Researcher: The target is the MobB domain-containing protein from Fictibacillus, named for molybdopterin-guanine dinucleotide biosynthesis protein B.

Target sequence: MGSSIKIQIVGYKNSGKTTLIADLLQAAAADGLRAGTLKHHGHGGKIAFQDENSDTGIHRSSGAIVSGVQGEDTFQLCLDQPVSFSGLVRLYEPLELDLLLIEGFKEEQLPRVVLLKHDGDVQLLLSSTHVLLVIIWPSVSAELIPRVYPVYRLNEKEQYIDFLKDWMKGMST

Starting minibinder: SREEIKRMFLSDARKILKEEGIEPKSIEIKPVHEAENGLIAHAIVETEEEDLFLIQRYNFKTGKISYQIFEVED

Predicted starting complex, target first:
């Protein structure tokens, strides 16, 4: 019950997901909310760790499945093993965040914002069970989107950020 | 009725696919929704080689259906 509010940001390549997340993080910080992010790395393969030749790199090459290093003001955790989506989300719980923004993970079914860049991207709505709102590029015909969904254009940033703030307030009561 | 509207879109989808040279294994018409000047249907078309996404627009004034076909994306 004390878990963070979680919102997925979904869309196909170059649909503006990262820009929206940056805008939401700025809005959350302005309101004093503690926010985090989780991103699905596409089919580009393994993420390169920056610590291969350091002590923690040696820990993992010697058999550690997870390594941590605490600096003065920073902490880095490297996990070289598959983790389920629910496991990844659970790693954030000790941080007691107000908000977790999740970029991608289209197969998951958390509340989501859907970004559409082309008419064909509307297919993403067919696999979505909890759509908070839809943001469309100028190239998208708004009539293709079922009326049940709140729809905003990319240039309506104040409006869709306010919508999400209001929705988050309803969740915290 | 909603069932009659879905049957209309399904029948038209079969015509479209035949004209495009596409042999469907199945066609799933999603719930139809209203637009200002017509009806919009979305469909998933399963084929031997790939799945397709079909958008159909029925225009109230002309009685004609226009369409767009896309590949289903992962």
């Amino acid at each position: 019950m004390g878990s963070s509010i979680k919102i997925q940001i979904v869309g196909y390549k170059n649909s503006g997901k990262t820009t929206l997340i940056a805008d939401l993080l700025q809005a959350a910080a302005a309101d004093g909310l503690r926010a985090g992010t989780l991103k699905h790395h596409g089919h580009g393969g393994k993420i390169a760790f920056q610590d291969e030749n350091s002590d923690t790199g040696i820990h993992r090459s010697s058999g550690a499945i997870v390594s941590g290093v605490q600096g003065e003001d920073t902490f880095q955790l490297c996990l070289d093993q598959p983790v389920s989506f629910s496991g990844l989300v659970r790693l954030y719980e000790p941080l007691e965040l107000d908000l977790l923004l999740i970029e991608g993970f289209k197969e998951e079914q958390l509340p989501r914002v859907v970004l559409l860049k082309h008419d064909g991207d509307v297919q993403l709505l067919l696999s979505s069970t909890h759509v908070l709102l839809v943001i469309i590029w100028p190239s998208v015909s708004a009539e293709l989107i079922p009326r049940v969904y709140p729809v905003y254009r990319l240039n309506e940033k104040e409006q869709y950020i306010d919508f999400l703030k209001d929705w988050m307030k309803g969740m915290s009561t | 009725s909603r069932e009659e509207i879905k049957r209309m879109f399904l029948s038209d989808a079969r015509k479209i696919l035949k004209e495009e040279g596409i042999e469907p294994k199945s066609i799933e018409i999603k719930p139809v929704h209203e637009a200002e000047n017509g009806l919009i249907a979305h469909a998933i078309v399963e084929t031997e080689e790939e799945d397709l996404f079909l958008i159909q627009r029925y225009n109230f004034k002309t009685g004609k259906i226009s369409y767009q076909i896309f590949e289903v994306e992962d």

How does the binder sit?

Modeller: It lays a four-stranded sheet against two target helices and an adjoining loop. Binder F53, I44 and K30 meet target L126, while I40 and I55 cover target L144. Binder H33 and H42 hydrogen-bond to the target backbone around L144, and R57 forms salt bridges with target D119 and E143. None of these binders has been made or assayed, so every structure and outcome is computed.

Researcher: Is the mutant with H42I, F53S and R57Y going to bind the target worse?

Modeller: Yes, far worse in the prediction. Isoleucine at 42 cannot hydrogen-bond to the target's L144 backbone. Serine at 53 bonds to target Q123 but gives up the ring's broad packing, and tyrosine at 57 loses the salt bridges. The pose shifts, and the blame can't be divided.

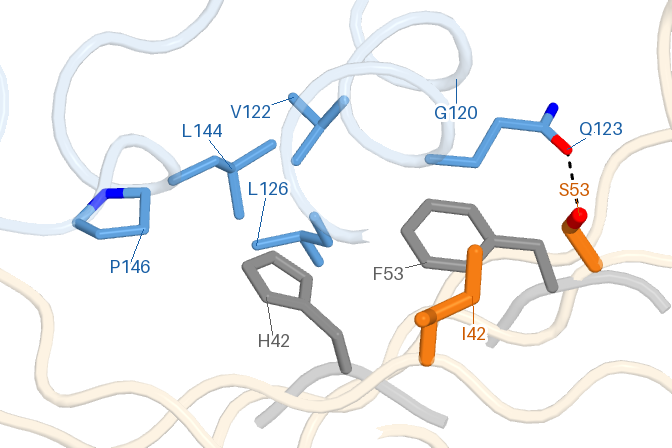
Binder F53S and H42I near target Q123, L126 and L144, with old side chains gray, new ones orange and target residues blue. Each close-up shows one of several predicted models, with close polar atoms joined by dashes; the description keeps to bonds found in a majority of the models.

Researcher: Can you tell me whether E73Q damages the interface?

Modeller: No, it is predicted to benefit binding. This loop glutamate sits near target D121, another negative charge. Glutamine keeps the contact with target Y12 and the backbone hydrogen bond to Q123, and now also rests against Q123. Relief of the repulsion probably explains the gain. This becomes the baseline.

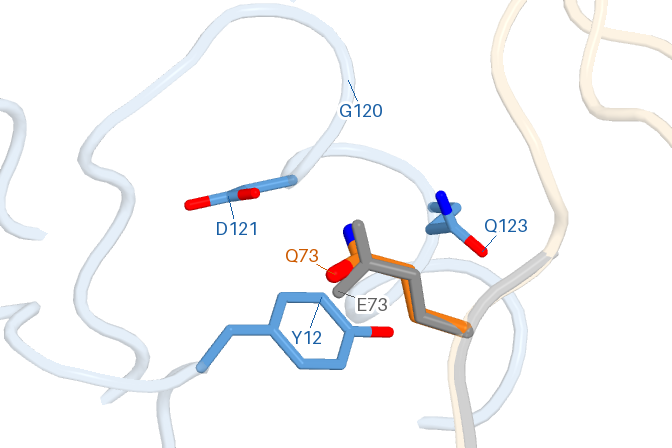
Binder E73Q with target Y12, D121 and Q123.

Researcher: Would A35V, F70Y and V72M be a gain or a loss?

Modeller: A large predicted loss. Valine at 35, on the first strand, presses against target E143, which alanine only grazes, while the other substitutions leave their contacts much as before. Binder H33 loses its hydrogen bonds to the target backbone. Valine may displace it, but that isn't isolated.

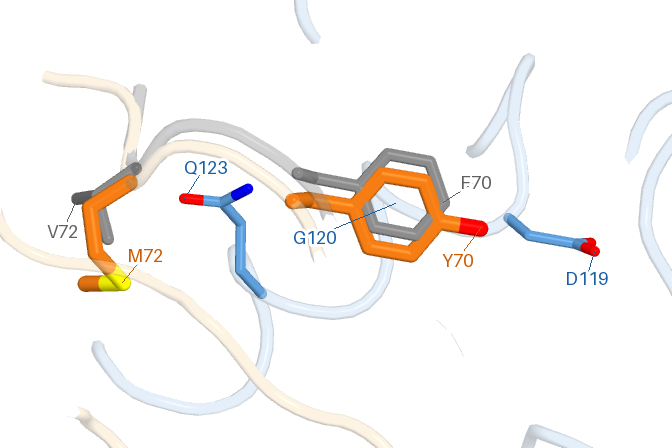
Binder F70Y and V72M with target D119, G120 and Q123.

Researcher: Does D74N improve, impair or maintain binding?

Modeller: It is expected to maintain it. Either side chain at the binder's last position only brushes target Y12 and K106, so this charge seems unimportant. The baseline stays.

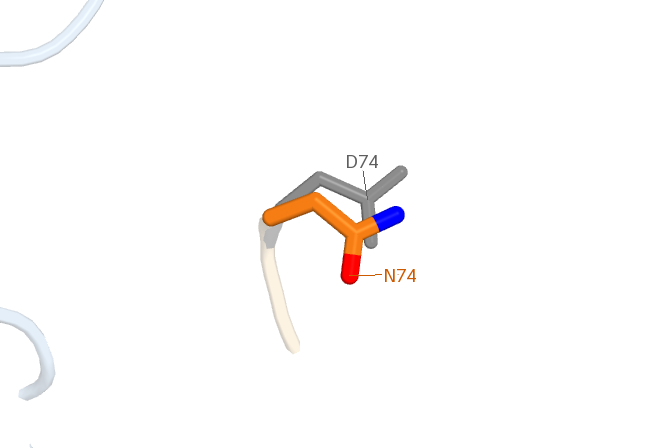
Binder D74N, with no target residue close enough to draw.

Researcher: With E36D, V72T and D74W, does the binder become less sticky?

Modeller: Yes, much less, as modelled. These loop substitutions do add contacts: D36 forms a salt bridge with target R147, and W74 leans on target Q123 and S127. T72 stays peripheral. But binder F53 loses target V122, and Q73 its packing against Q123. New contacts at the rim apparently don't compensate.

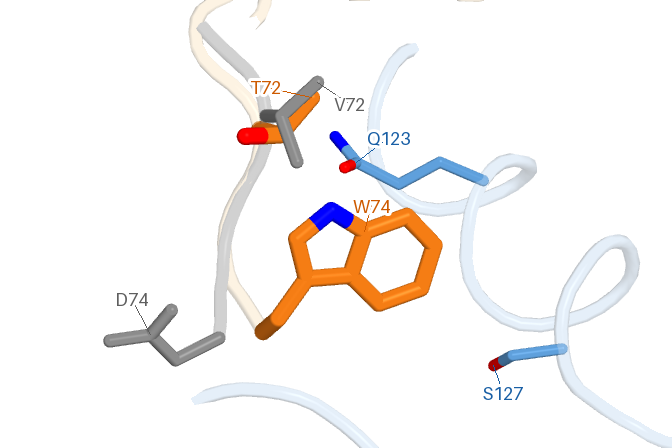
Binder D74W and V72T with target Q123 and S127.

Researcher: Suppose E34D, I40T and F53W were present. Would this be a poorer binder?

Modeller: Yes, a far poorer one is predicted, with no reliable placement on the target. E34 is marginal, but I40 covers target L144, and F53 fits against G120, V122, Q123 and L126. Polar threonine or oversized tryptophan could spoil those fits.

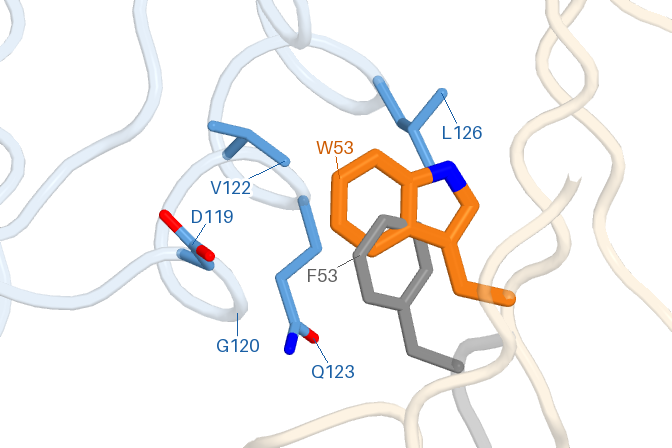
Binder F53W with target G120, V122, Q123 and L126.

Researcher: Will E34K, F53L and V72N make it bind worse?

Modeller: Yes, far worse by prediction. The backbone of K34 bonds to target R147, and N72 remains at the fringe. Leucine at 53 keeps target G120 and Q123 but misses V122 and L126, and binder R57 loses target D119. Hydrophobicity alone may not replace the ring, though the other substitutions could contribute.

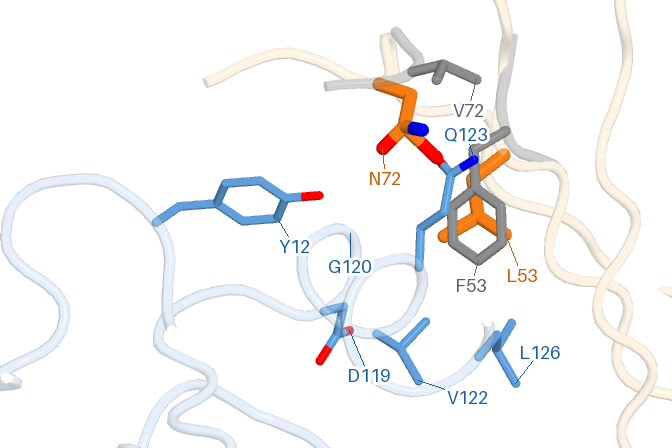
Binder F53L and V72N with target G120, V122, Q123 and L126.

Researcher: Does I40M harm the interface?

Modeller: Yes, predicted binding suffers badly. Methionine on the second strand keeps target L144 but loses E143. Binder H42 also loses its bond to the L144 backbone, I44 leaves target L126, and F53 leaves G120. I infer that compact, branched isoleucine seats the sheet better than a long, flexible chain.

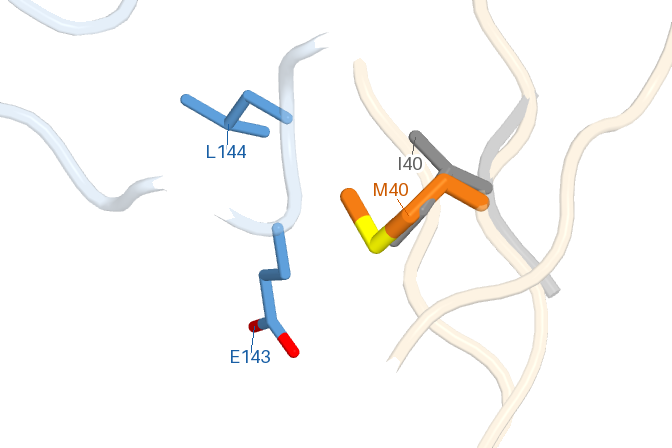
Binder I40M with target E143 and L144.

Researcher: Is D74W alone a gain or a loss?

Modeller: A loss in the prediction. Where aspartate hardly touches the target, W74 makes a backbone hydrogen bond to K106, and binder Q73 adds one to target Y12. The contacts don't explain the decline.

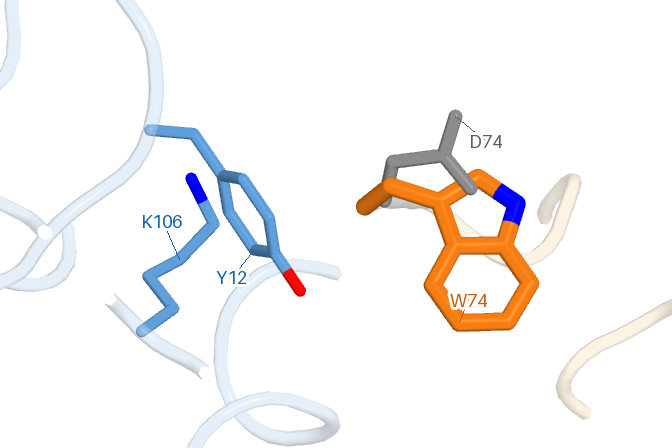
Binder D74W with target Y12 and K106.

Researcher: What is your estimate for A35D with H42Q?

Modeller: They are expected to impair binding severely. Glutamine at 42 drops histidine's bond to the target's L144 backbone and only skims the nearby hydrophobic residues. D35 makes little contact but brings a negative charge near target E143. Binder H33 loses its L144 bond too. Either substitution could be responsible.

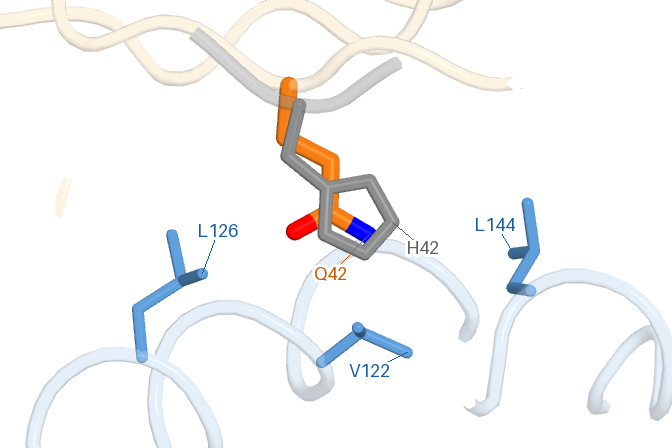
Binder H42Q with target V122, L126 and L144.

Researcher: Do F53S, Q73F and D74W make the binder less sticky?

Modeller: Yes, far less in the model, which finds no dependable pose. Serine removes the central ring at 53, and the tail gains bulky aromatics where Q73 fits against target Y12 and Q123. Both F53S and D74W appear in earlier losses, so this says little about Q73F.

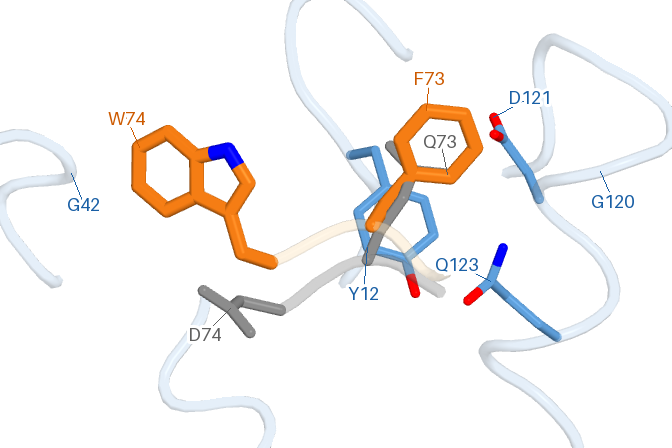
Binder D74W and Q73F, laid onto the baseline's pose, with target Y12, D121 and Q123.

Researcher: Suppose it carried R57I, F70S and Q73V. Would it be poorer?

Modeller: Yes, far poorer as computed, again without a trustworthy pose. Isoleucine cannot pair with target D119 or E143, serine lacks the ring that covers D119 and G120, and valine replaces the amide beside Q123. Together they plausibly strip too much from this side of the interface.

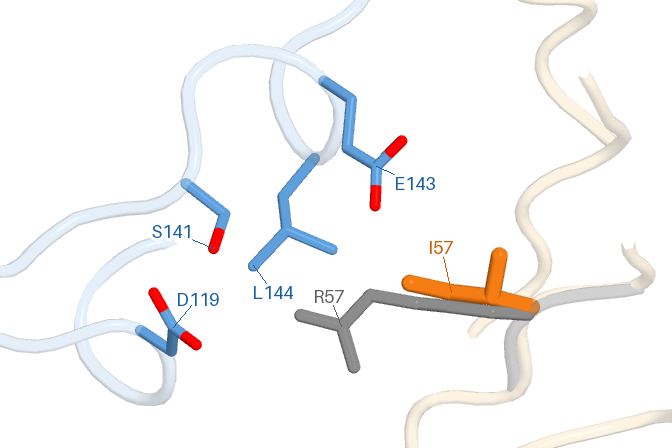
Binder R57I, laid onto the baseline's pose, with target D119, E143 and L144.

Researcher: Is the N59D mutant going to bind worse?

Modeller: No, about equally in the prediction. Neither residue at this third-strand position keeps contact with the target. The baseline is unchanged.

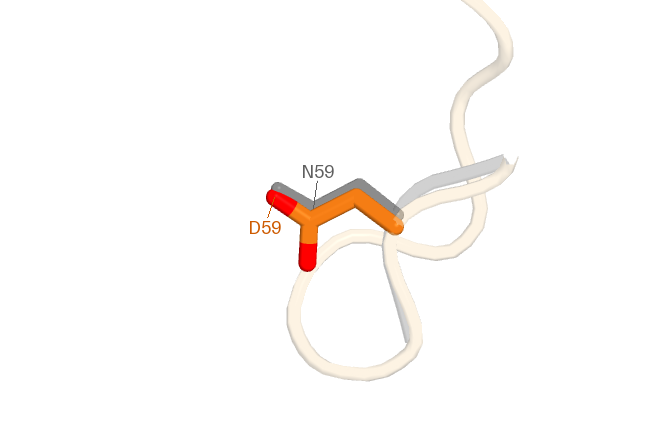
Binder N59D, with no target residue near enough to show.

Researcher: Would H42W together with N59D damage the interface?

Modeller: No, predicted binding benefits. In place of histidine's bond to the L144 backbone, tryptophan spreads across target V122, L125, L126 and P146. D59 still makes no steady contact and is neutral alone, so the gain probably comes from filling this hydrophobic patch, which smaller isoleucine and glutamine don't do. Both substitutions enter the baseline.

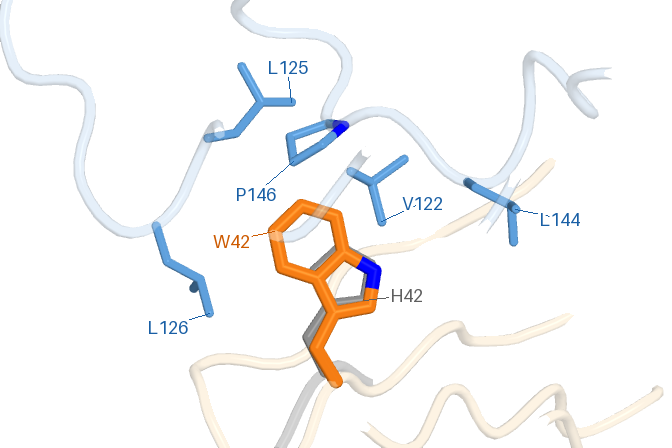
Binder H42W with target V122, L125, L126 and P146.

Researcher: Would E23T, P31V and Q56M be a gain or a loss?

Modeller: A predicted gain, and all are kept. Positions 23 and 56 stay clear of the target, and V31 only grazes L126 and P146. Yet binder H33 now nestles against target L144 and I145, and W42 hydrogen-bonds to the L144 backbone. Valine suits a strand better than proline and may settle the sheet, but no substitution is isolated here.

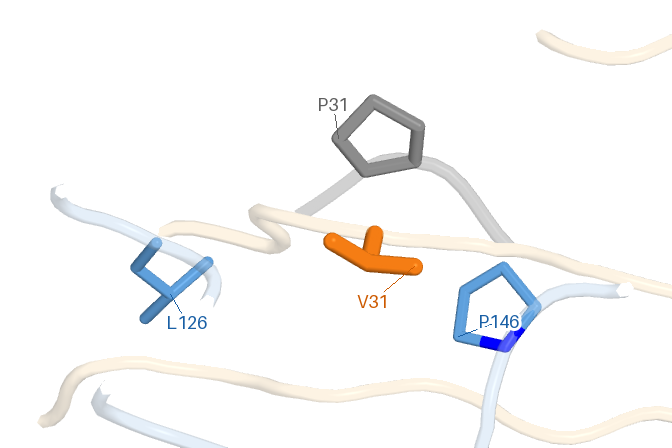
Binder P31V with target L126 and P146.

Researcher: Which design is best overall?

Modeller: That last mutant, with E23T, P31V, H42W, Q56M, N59D and E73Q. It is predicted to bind far better than the start, with a confidently modelled interface.

Final sequence: SREEIKRMFLSDARKILKEEGITPKSIEIKVVHEAENGLIAWAIVETEEEDLFLIMRYDFKTGKISYQIFEVQD

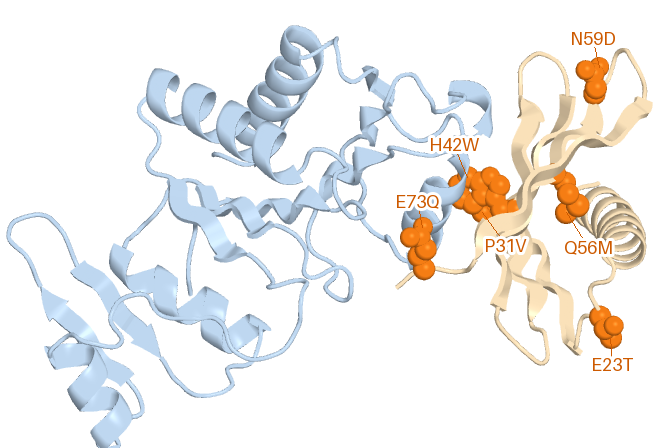
The final complex, target pale blue and binder pale orange, with side chains that differ from the start as orange spheres.

Researcher: So what does this target want?

Modeller: The predictions favor close hydrophobic cover of target V122, L126 and L144: tryptophan at binder position 42, phenylalanine at 53, and isoleucine at 40, supported by I44 and I55. H33 and W42 supply hydrogen bonds to the L144 backbone. Around the target's acids, they favor R57 beside E143, Q68 and F70 at D119, and neutral glutamine at 73 near D121.

They disfavor methionine at 40, tryptophan at 74 and a negative charge at 73. Replacing F53 or R57, or enlarging A35, also looks risky, though that evidence comes only from combined substitutions.